The target was large ribosomal subunit protein uL29 from Pseudomonadota.

Target sequence: MKASELRGKDAAGLNQELSELLKAQFSLRMQKATQQLQNTSQLKKVRKDIARVQTVLTQKANAK

Starting antibody Fv, numbered sequentially along each chain: VH: EVQLVESGGGLVQPGRSLTLSCGASGFTFSKYSMHWVRQAPGKGLEWVSGISRDGSTTGYADSVKGRFIISRDNAKNSLYLHMRSLTAEDTALYYCAKGIDSPFPLGWEFDYWGQGTLVTVSS VL: QSVLTQPPSVSAAPGQKVAISCSGSTSNIGIYLASWYQQFPGTAPKLLLYDNNKRPSGIPDRFSGSKSGTSATLGITGLQTGDEAVYFCSTPDYSSGTVLFGGGTKLTVL

In silico complex, binder last:
């Protein structure tokens, strides 16, 4: 997901996106813990997306 | 109305096996993750195991990993917990719990709970 | 380490407010959203809050939640005697790949 698309969302939309990403990350983490995860690059992707959303949330908070 | 009914609890000797069942109604079972949570008498809550809506992802608490197997049958609206090598530390009321509505296959918030089925492991 | 810590008990008079803390770590509360459960004696737990501060249908707005750093807080205002229960926090833990519950806080309304 691109930063420009995220900056178009309000704080409520960004927090919803964050909630969904965190649920995806935990599902992948659980698969890894039970040796069910075959493609660990998915964890890297979701961590990057989470960091991007958190960065945009921080930018919006600072711009006030 | 959402209903979750656990069964299969009872008194068992250490080292034995037991299978718990949970029958679900009042919602589309195949859309939600399902979980087992236990509570020893007079104690707090312990998450035991969870299973994604299609059964492809399972998780276990460290205390039960390797001994317990969670499964589901979406055609029968049923959740199962197969417990092997039981010890006294497994004595608890076992709740069936439904994950909250989510577009993702596995959640960690439990919006409906059954009344539980008691497992007592004693010699 | 992979533990959610709650005070064992809190108390206050009817009409007052309380806060119940849930202390975790960077691998759980610091990453994930918290949920809270209410349990009356002899009954199953009931979901009180999810996603830190969202209320399921039927939960009055005098129940509220927040998160700061590695700590989550349940707030209850306008206390009623019917609020006497045990309250549990819960969140996933990344380091273990499991779901955690706090030890529970017994609320007494005096």

All structures and binding effects described here were computed, and would have to be confirmed by experiment.

Round 1 tested H:Gly59Asp/H:Leu106Gly (H: and L: mark the antibody's heavy and light chains, and target residues have no prefix). Relative to the starting design, the pair was predicted to bind far worse. H:Gly59 in CDR-H2 had grazed Met30 and Thr34, while H:Leu106 in CDR-H3 had packed against Met30. The variant could not be placed reliably on the target. Putting a charge near the methionine or stripping away its hydrophobic partner could each have been responsible.

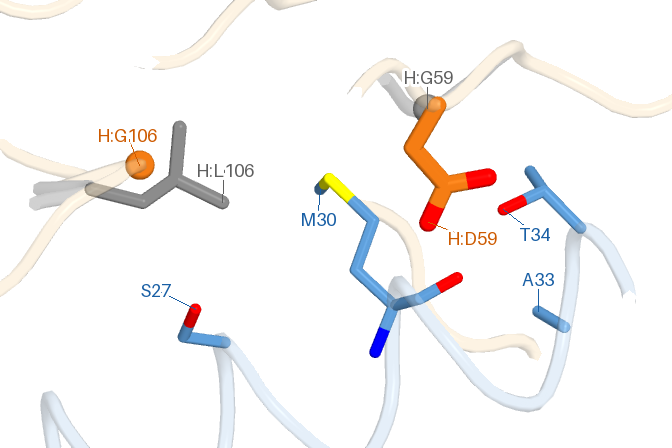
H:Gly59Asp/H:Leu106Gly laid onto the earlier pose near Ser27, Met30, Ala33 and Thr34, with old side chains gray, new ones orange and target residues blue. Each close-up shows one of several predicted models, with close polar atoms joined by dashes; the discussion ignores those that don't recur across predictions.

Round 2 tested L:Ile31Thr/L:Leu33Ser, and the predicted effect was, in a word, neutral. Both positions lie in CDR-L1. Threonine brushed Leu22 and Gln25 as lightly as isoleucine had, while serine gave up the leucine's packing on Ser19 and found no stable replacement. That packing apparently contributed little at this stage. The starting sequence remained the working design.

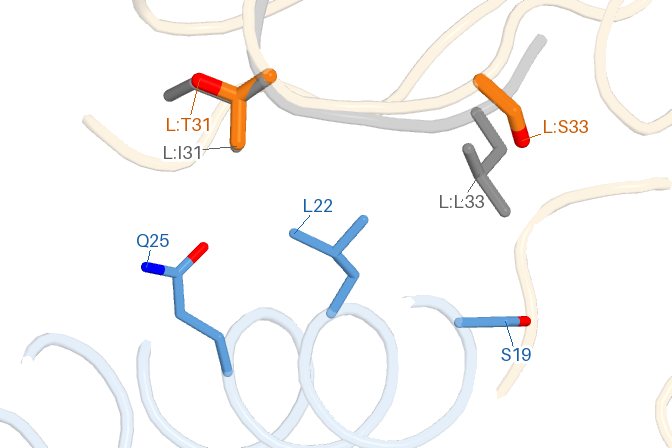
L:Ile31Thr/L:Leu33Ser beside Ser19, Leu22 and Gln25.

In round 3, modelled binding after L:Gly97Leu remained comparable. The CDR-L3 glycine had only skimmed Phe26, Arg29 and Met30, whereas leucine packed on Arg29, whose long aliphatic stem can support a nonpolar neighbor. H:Leu106 also gained a backbone hydrogen bond to Ser27, but H:Thr58 lost its hydrogen bonds to Thr34 and Gln36. Gains and losses seemed to cancel, and the mutation was not adopted in this round.

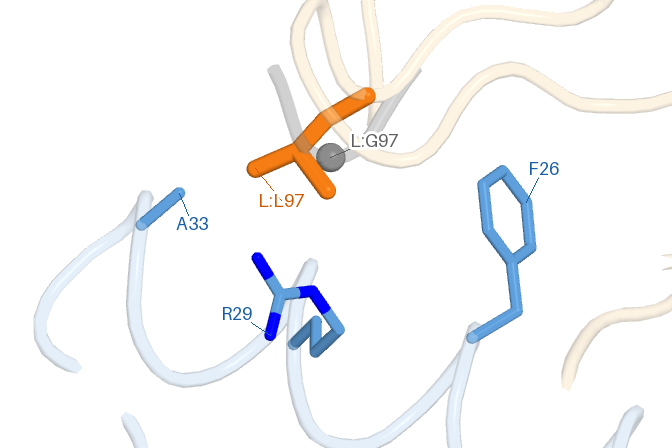
L:Gly97Leu with Phe26, Arg29 and Ala33.

Round 4 brought H:Ser56Thr/L:Tyr94Thr, and predicted affinity was reduced. Position 56 in CDR-H2 stayed at the fringe of Gln36. In CDR-L3, L:Tyr94 had packed on Gln25 and Arg29 and made a backbone hydrogen bond to Arg29. Threonine offered a hydrogen bond to Arg29 but none of the packing, and neighboring L:Ser95 lost its backbone bond to that arginine. The missing ring was the likelier cause, although it was not tested separately.

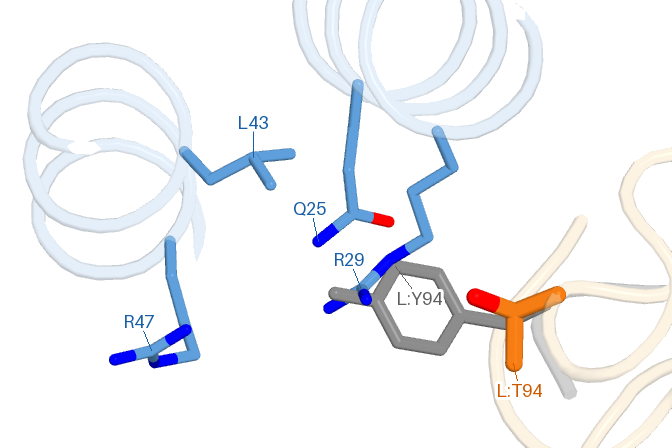
L:Tyr94Thr with Gln25, Arg29, Leu43 and Arg47.

Introduced into the working design in round 5, L:Pro92Val/L:Tyr94Phe produced a large predicted loss of binding. L:Pro92, in CDR-L3, had rested against Phe26, and L:Tyr94 against Gln25 and Arg29. No dependable model of the complex emerged. Phenylalanine kept the ring and dropped only the hydroxyl, while valine put a branched side chain where the compact proline had been. Either could have mattered.

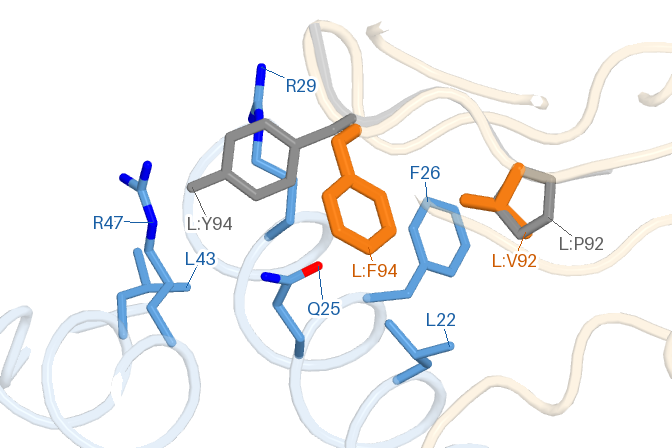
L:Pro92Val/L:Tyr94Phe laid onto the earlier pose near Leu22, Gln25, Phe26 and Arg29.

Round 6 tried L:Leu33Thr/L:Gly97Tyr, which was expected to bind far worse than the working design. The leucine had packed on Ser19 and the glycine had sat lightly against Phe26, Arg29 and Met30, but the variant's position on the target was uncertain. Since serine had been tolerated at L:33 and leucine at L:97, a plausible reading was that tyrosine's large, rigid ring did not fit at L:97.

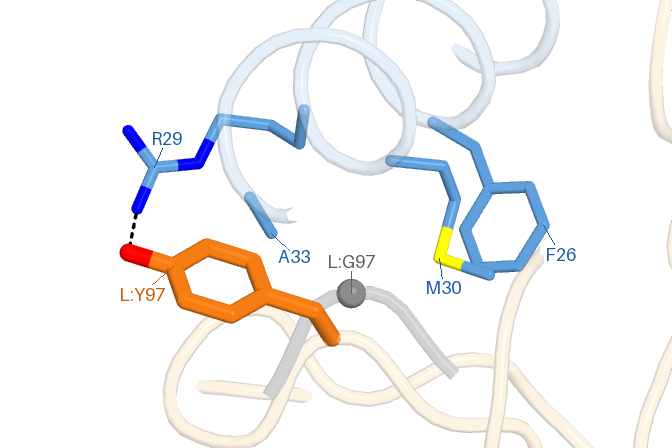
L:Gly97Tyr with Phe26, Arg29, Met30 and Ala33.

For L:Tyr32Leu/L:Pro92Phe in round 7, the prediction came down to much worse. L:Tyr32 in CDR-L1 had packed on Leu22 and Phe26 and hydrogen bonded to Gln25, with L:Pro92 also meeting Phe26. The variant gave no trustworthy pose. Leucine lacks tyrosine's flat face and hydroxyl, and phenylalanine is far bulkier than proline, so the two changes may have spoiled the fit around Phe26 together.

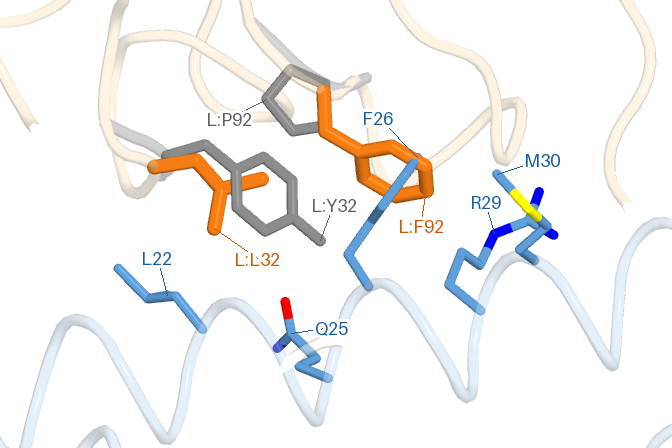
L:Tyr32Leu/L:Pro92Phe laid onto the earlier pose near Leu22, Gln25, Phe26 and Arg29.

In round 8, predicted binding after H:Thr58Trp/H:Gly59Phe deteriorated. H:Thr58 in CDR-H2 had hydrogen bonded to Thr34 and Gln36 through its backbone and made a further bond to Gln36, while H:Gly59 had hardly reached Met30 and Thr34. The new contacts could not be established. Two large aromatics may have crowded a stretch where the backbone approached the target closely.

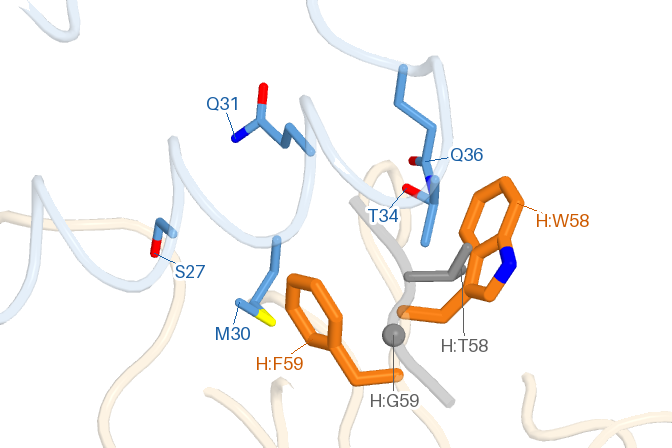
H:Thr58Trp/H:Gly59Phe with Met30, Gln31, Thr34 and Gln36.

With L:Tyr32Phe/L:Lys54Gln in round 9, computed affinity was sharply reduced. Phenylalanine retained the ring that had met Leu22 and Phe26, but had no hydroxyl to offer Gln25. The other mutation removed a positive charge from CDR-L2, where L:Lys54 had only grazed Gln16. With no reliable bound model, the contacts did not explain why such modest changes cost so much.

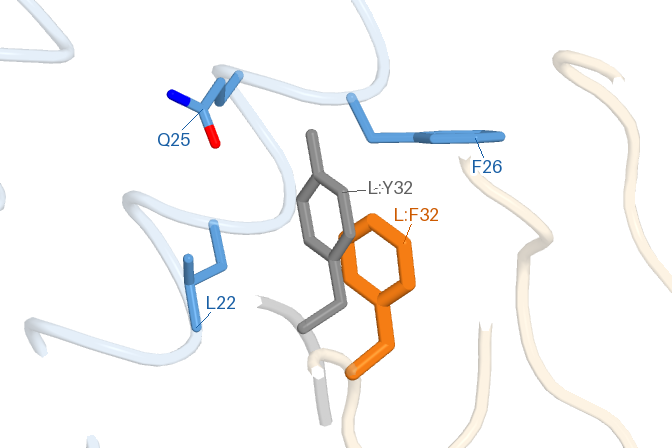
L:Tyr32Phe with Leu22, Gln25 and Phe26.

Introduced alone in round 10, L:Pro92Ile produced a large loss in modelled binding. The proline's packing on Phe26 gave way to a complex that could not be modelled with confidence. This time the effect belonged to one position. Valine, phenylalanine and isoleucine had now all appeared there in poorly scoring variants, suggesting either too little room beside Phe26 or a need for proline's constraint on the loop.

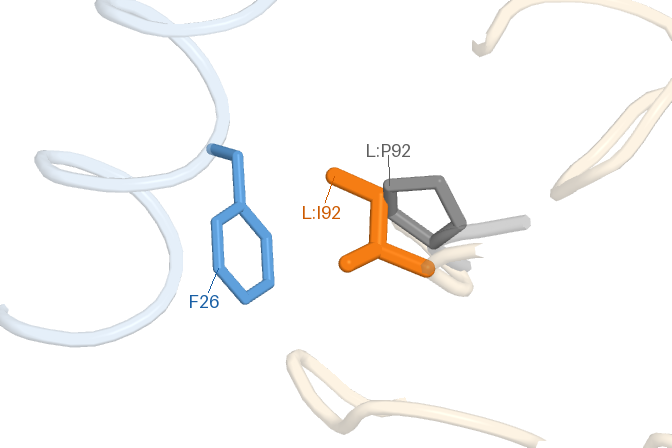
L:Pro92Ile beside Phe26.

Round 11 tested L:Pro92Ala/L:Gly97Leu, which was predicted to bind better than the working design. Alanine kept the packing on Phe26, and leucine packed on both Arg29 and Met30. Elsewhere H:Pro105 settled against Ser27, L:Asp51 formed a salt bridge with Lys23, and L:Tyr94 added a hydrogen bond to Arg29. The framework residue H:Trp47 lost its packing on Met30, and hydrogen bonds from H:Thr57 to Gln31 and from H:Thr58 to Thr34 disappeared.

Because L:Gly97Leu alone had been neutral, the gain appeared to need the alanine, by itself or in concert with the leucine. L:92 thus seemed to require a small side chain more than proline's rigidity. Both mutations entered the working design.

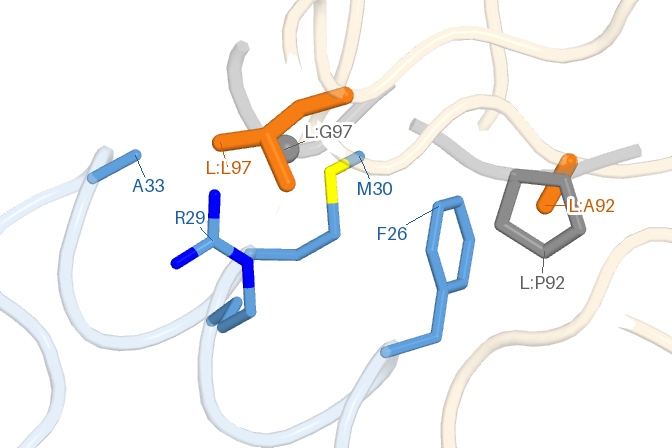
L:Pro92Ala/L:Gly97Leu with Phe26, Arg29, Met30 and Ala33.

The computed verdict on L:Asp51Phe/L:Tyr94Pro in round 12 was far worse. L:Asp51 in CDR-L2 had held the salt bridge to Lys23, and L:Tyr94 had packed on Gln25 and Arg29 while hydrogen bonding to the latter. No convincing pose was found. Phenylalanine cannot pair with a charge, and proline both removes the aromatic ring and restricts the backbone, so polar anchors at two sites were probably lost at once.

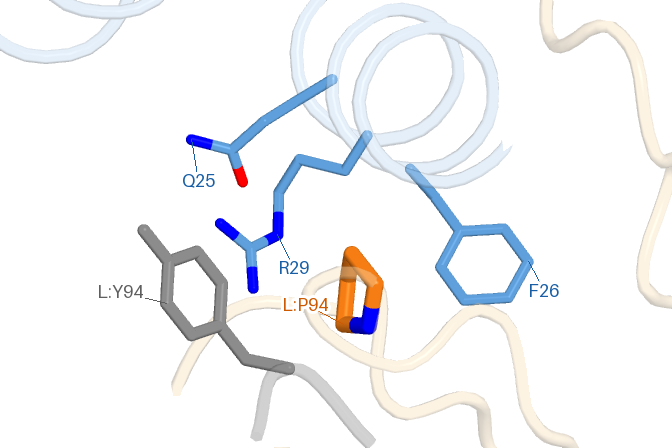
L:Tyr94Pro laid onto the earlier pose near Gln25, Phe26 and Arg29.

In round 13, predicted binding after H:Trp108Phe improved. The CDR-H3 tryptophan had packed on Lys23 and Phe26, and phenylalanine retained only Phe26. Packing of H:Pro105 on Ser27 and of L:Tyr94 on Gln25 was also lost, so the contacts did not account for the gain. The smaller ring may simply have fitted more comfortably against Phe26. The mutation was carried forward.

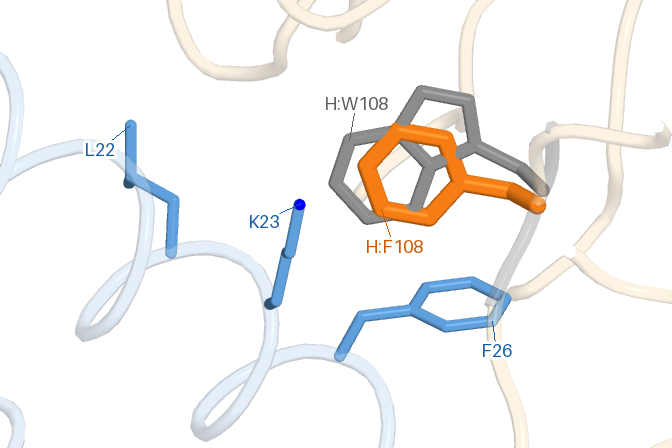
H:Trp108Phe with Leu22, Lys23 and Phe26.

Round 14 tested H:Phe104Asp/L:Leu33Asn, and expected affinity fell steeply. In the working design, H:Phe104 of CDR-H3 lay across Glu20, Lys23 and Ala24, and L:Leu33 packed on Ser19 and Lys23. The variant had no well-defined binding position. Both changes replaced hydrophobic cover near the stem of Lys23 with short polar groups, and the aspartate may also have been repelled by Glu20.

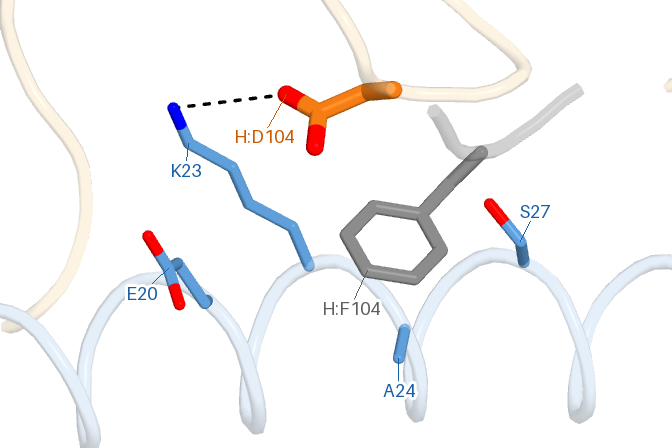
H:Phe104Asp with Glu20, Lys23, Ala24 and Ser27.

Introduced in round 15, H:Leu106Tyr/L:Asp51Leu produced a large predicted drop in binding. Tyrosine packed on Phe26 instead of Met30, while leucine gave up the Lys23 salt bridge and merely skirted Asn15, Gln16 and Ser19. New packing appeared between H:Pro103 and Glu20, H:Phe108 and Lys23, and L:Leu97 and Phe26. However, L:Leu33 left Lys23, and the hydrogen bonds from L:Tyr32 to Gln25 and from L:Lys54 to Gln16 were lost. The added packing apparently could not make up for the interactions it replaced.

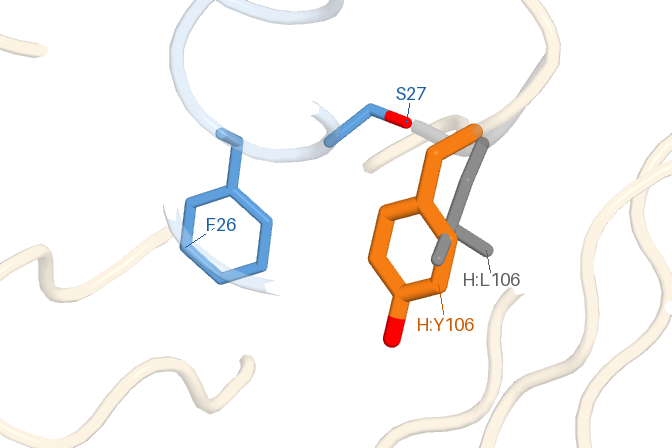
H:Leu106Tyr with Phe26 and Ser27, the old binder laid onto the new pose.

Round 16 tested H:Gly107Leu/L:Ile31His, which was predicted to bind better than the working design. The CDR-H3 glycine had scarcely met Phe26, whereas leucine packed on Lys23. In CDR-L1, histidine turned light contacts into packing on Leu22 and a hydrogen bond to Gln25, as L:Tyr32 lost its own bond to that glutamine. H:Pro105 regained Ser27, and L:Leu33 added packing on Leu22. Both new side chains seemed to fill underused space, so neither could take sole credit, and both were kept.

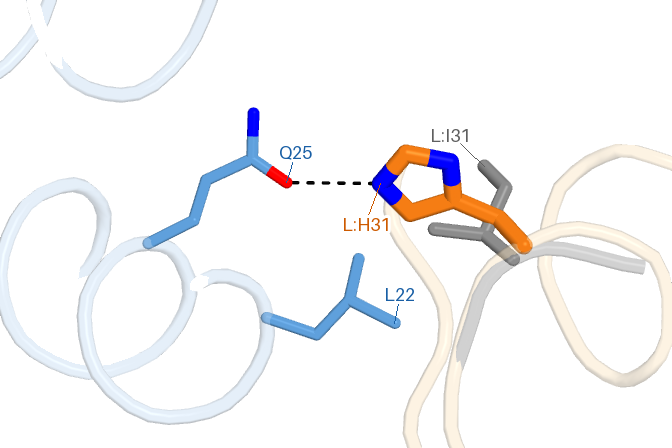
L:Ile31His with Leu22 and Gln25.

The best design overall combined H:Gly107Leu/H:Trp108Phe/L:Ile31His/L:Pro92Ala/L:Gly97Leu. It was predicted to bind far better than the starting design, with a confidently modelled interface.

Final sequence: VH: EVQLVESGGGLVQPGRSLTLSCGASGFTFSKYSMHWVRQAPGKGLEWVSGISRDGSTTGYADSVKGRFIISRDNAKNSLYLHMRSLTAEDTALYYCAKGIDSPFPLLFEFDYWGQGTLVTVSS VL: QSVLTQPPSVSAAPGQKVAISCSGSTSNIGHYLASWYQQFPGTAPKLLLYDNNKRPSGIPDRFSGSKSGTSATLGITGLQTGDEAVYFCSTADYSSLTVLFGGGTKLTVL

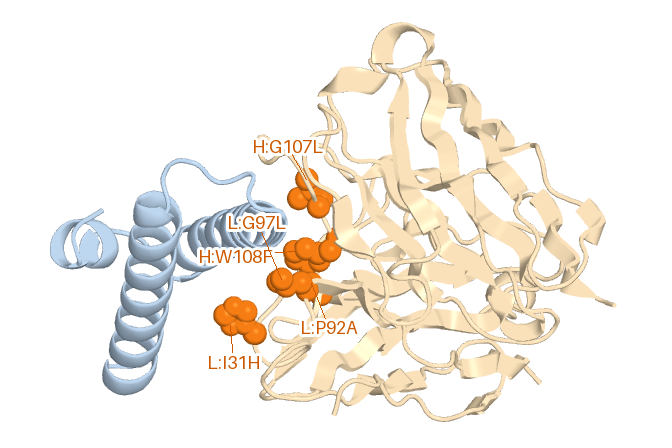
The whole final complex, with the target pale blue, the binder pale orange and side chains that differ from the start shown as orange spheres.

The predictions favored a binder that covered the helical face from Ser19 to Gln31, centered on Phe26. That ring was best served by aromatics at L:32 and H:108, with phenylalanine preferred to tryptophan at H:108, and by a small alanine at L:92. Met30 took aliphatic packing from H:Leu106 and L:Leu97, with H:Thr57 alongside. Lys23 suited nonpolar cover from H:Phe104, H:Leu107 and L:Leu33, plus an acid at L:51, even though that acid lay near Glu20. Arg29 favored tyrosine at L:94 for both packing and hydrogen bonding, while histidine at L:31 could pack on Leu22 and bond to Gln25.

The clearest thing to avoid was a larger, branched side chain at L:92. On the weaker evidence of paired mutations, the predictions also disfavored large aromatics at L:97, H:58 and H:59, replacing the tyrosines at L:32 and L:94 or the leucine at H:106, removing the acid at L:51, and placing one at H:104.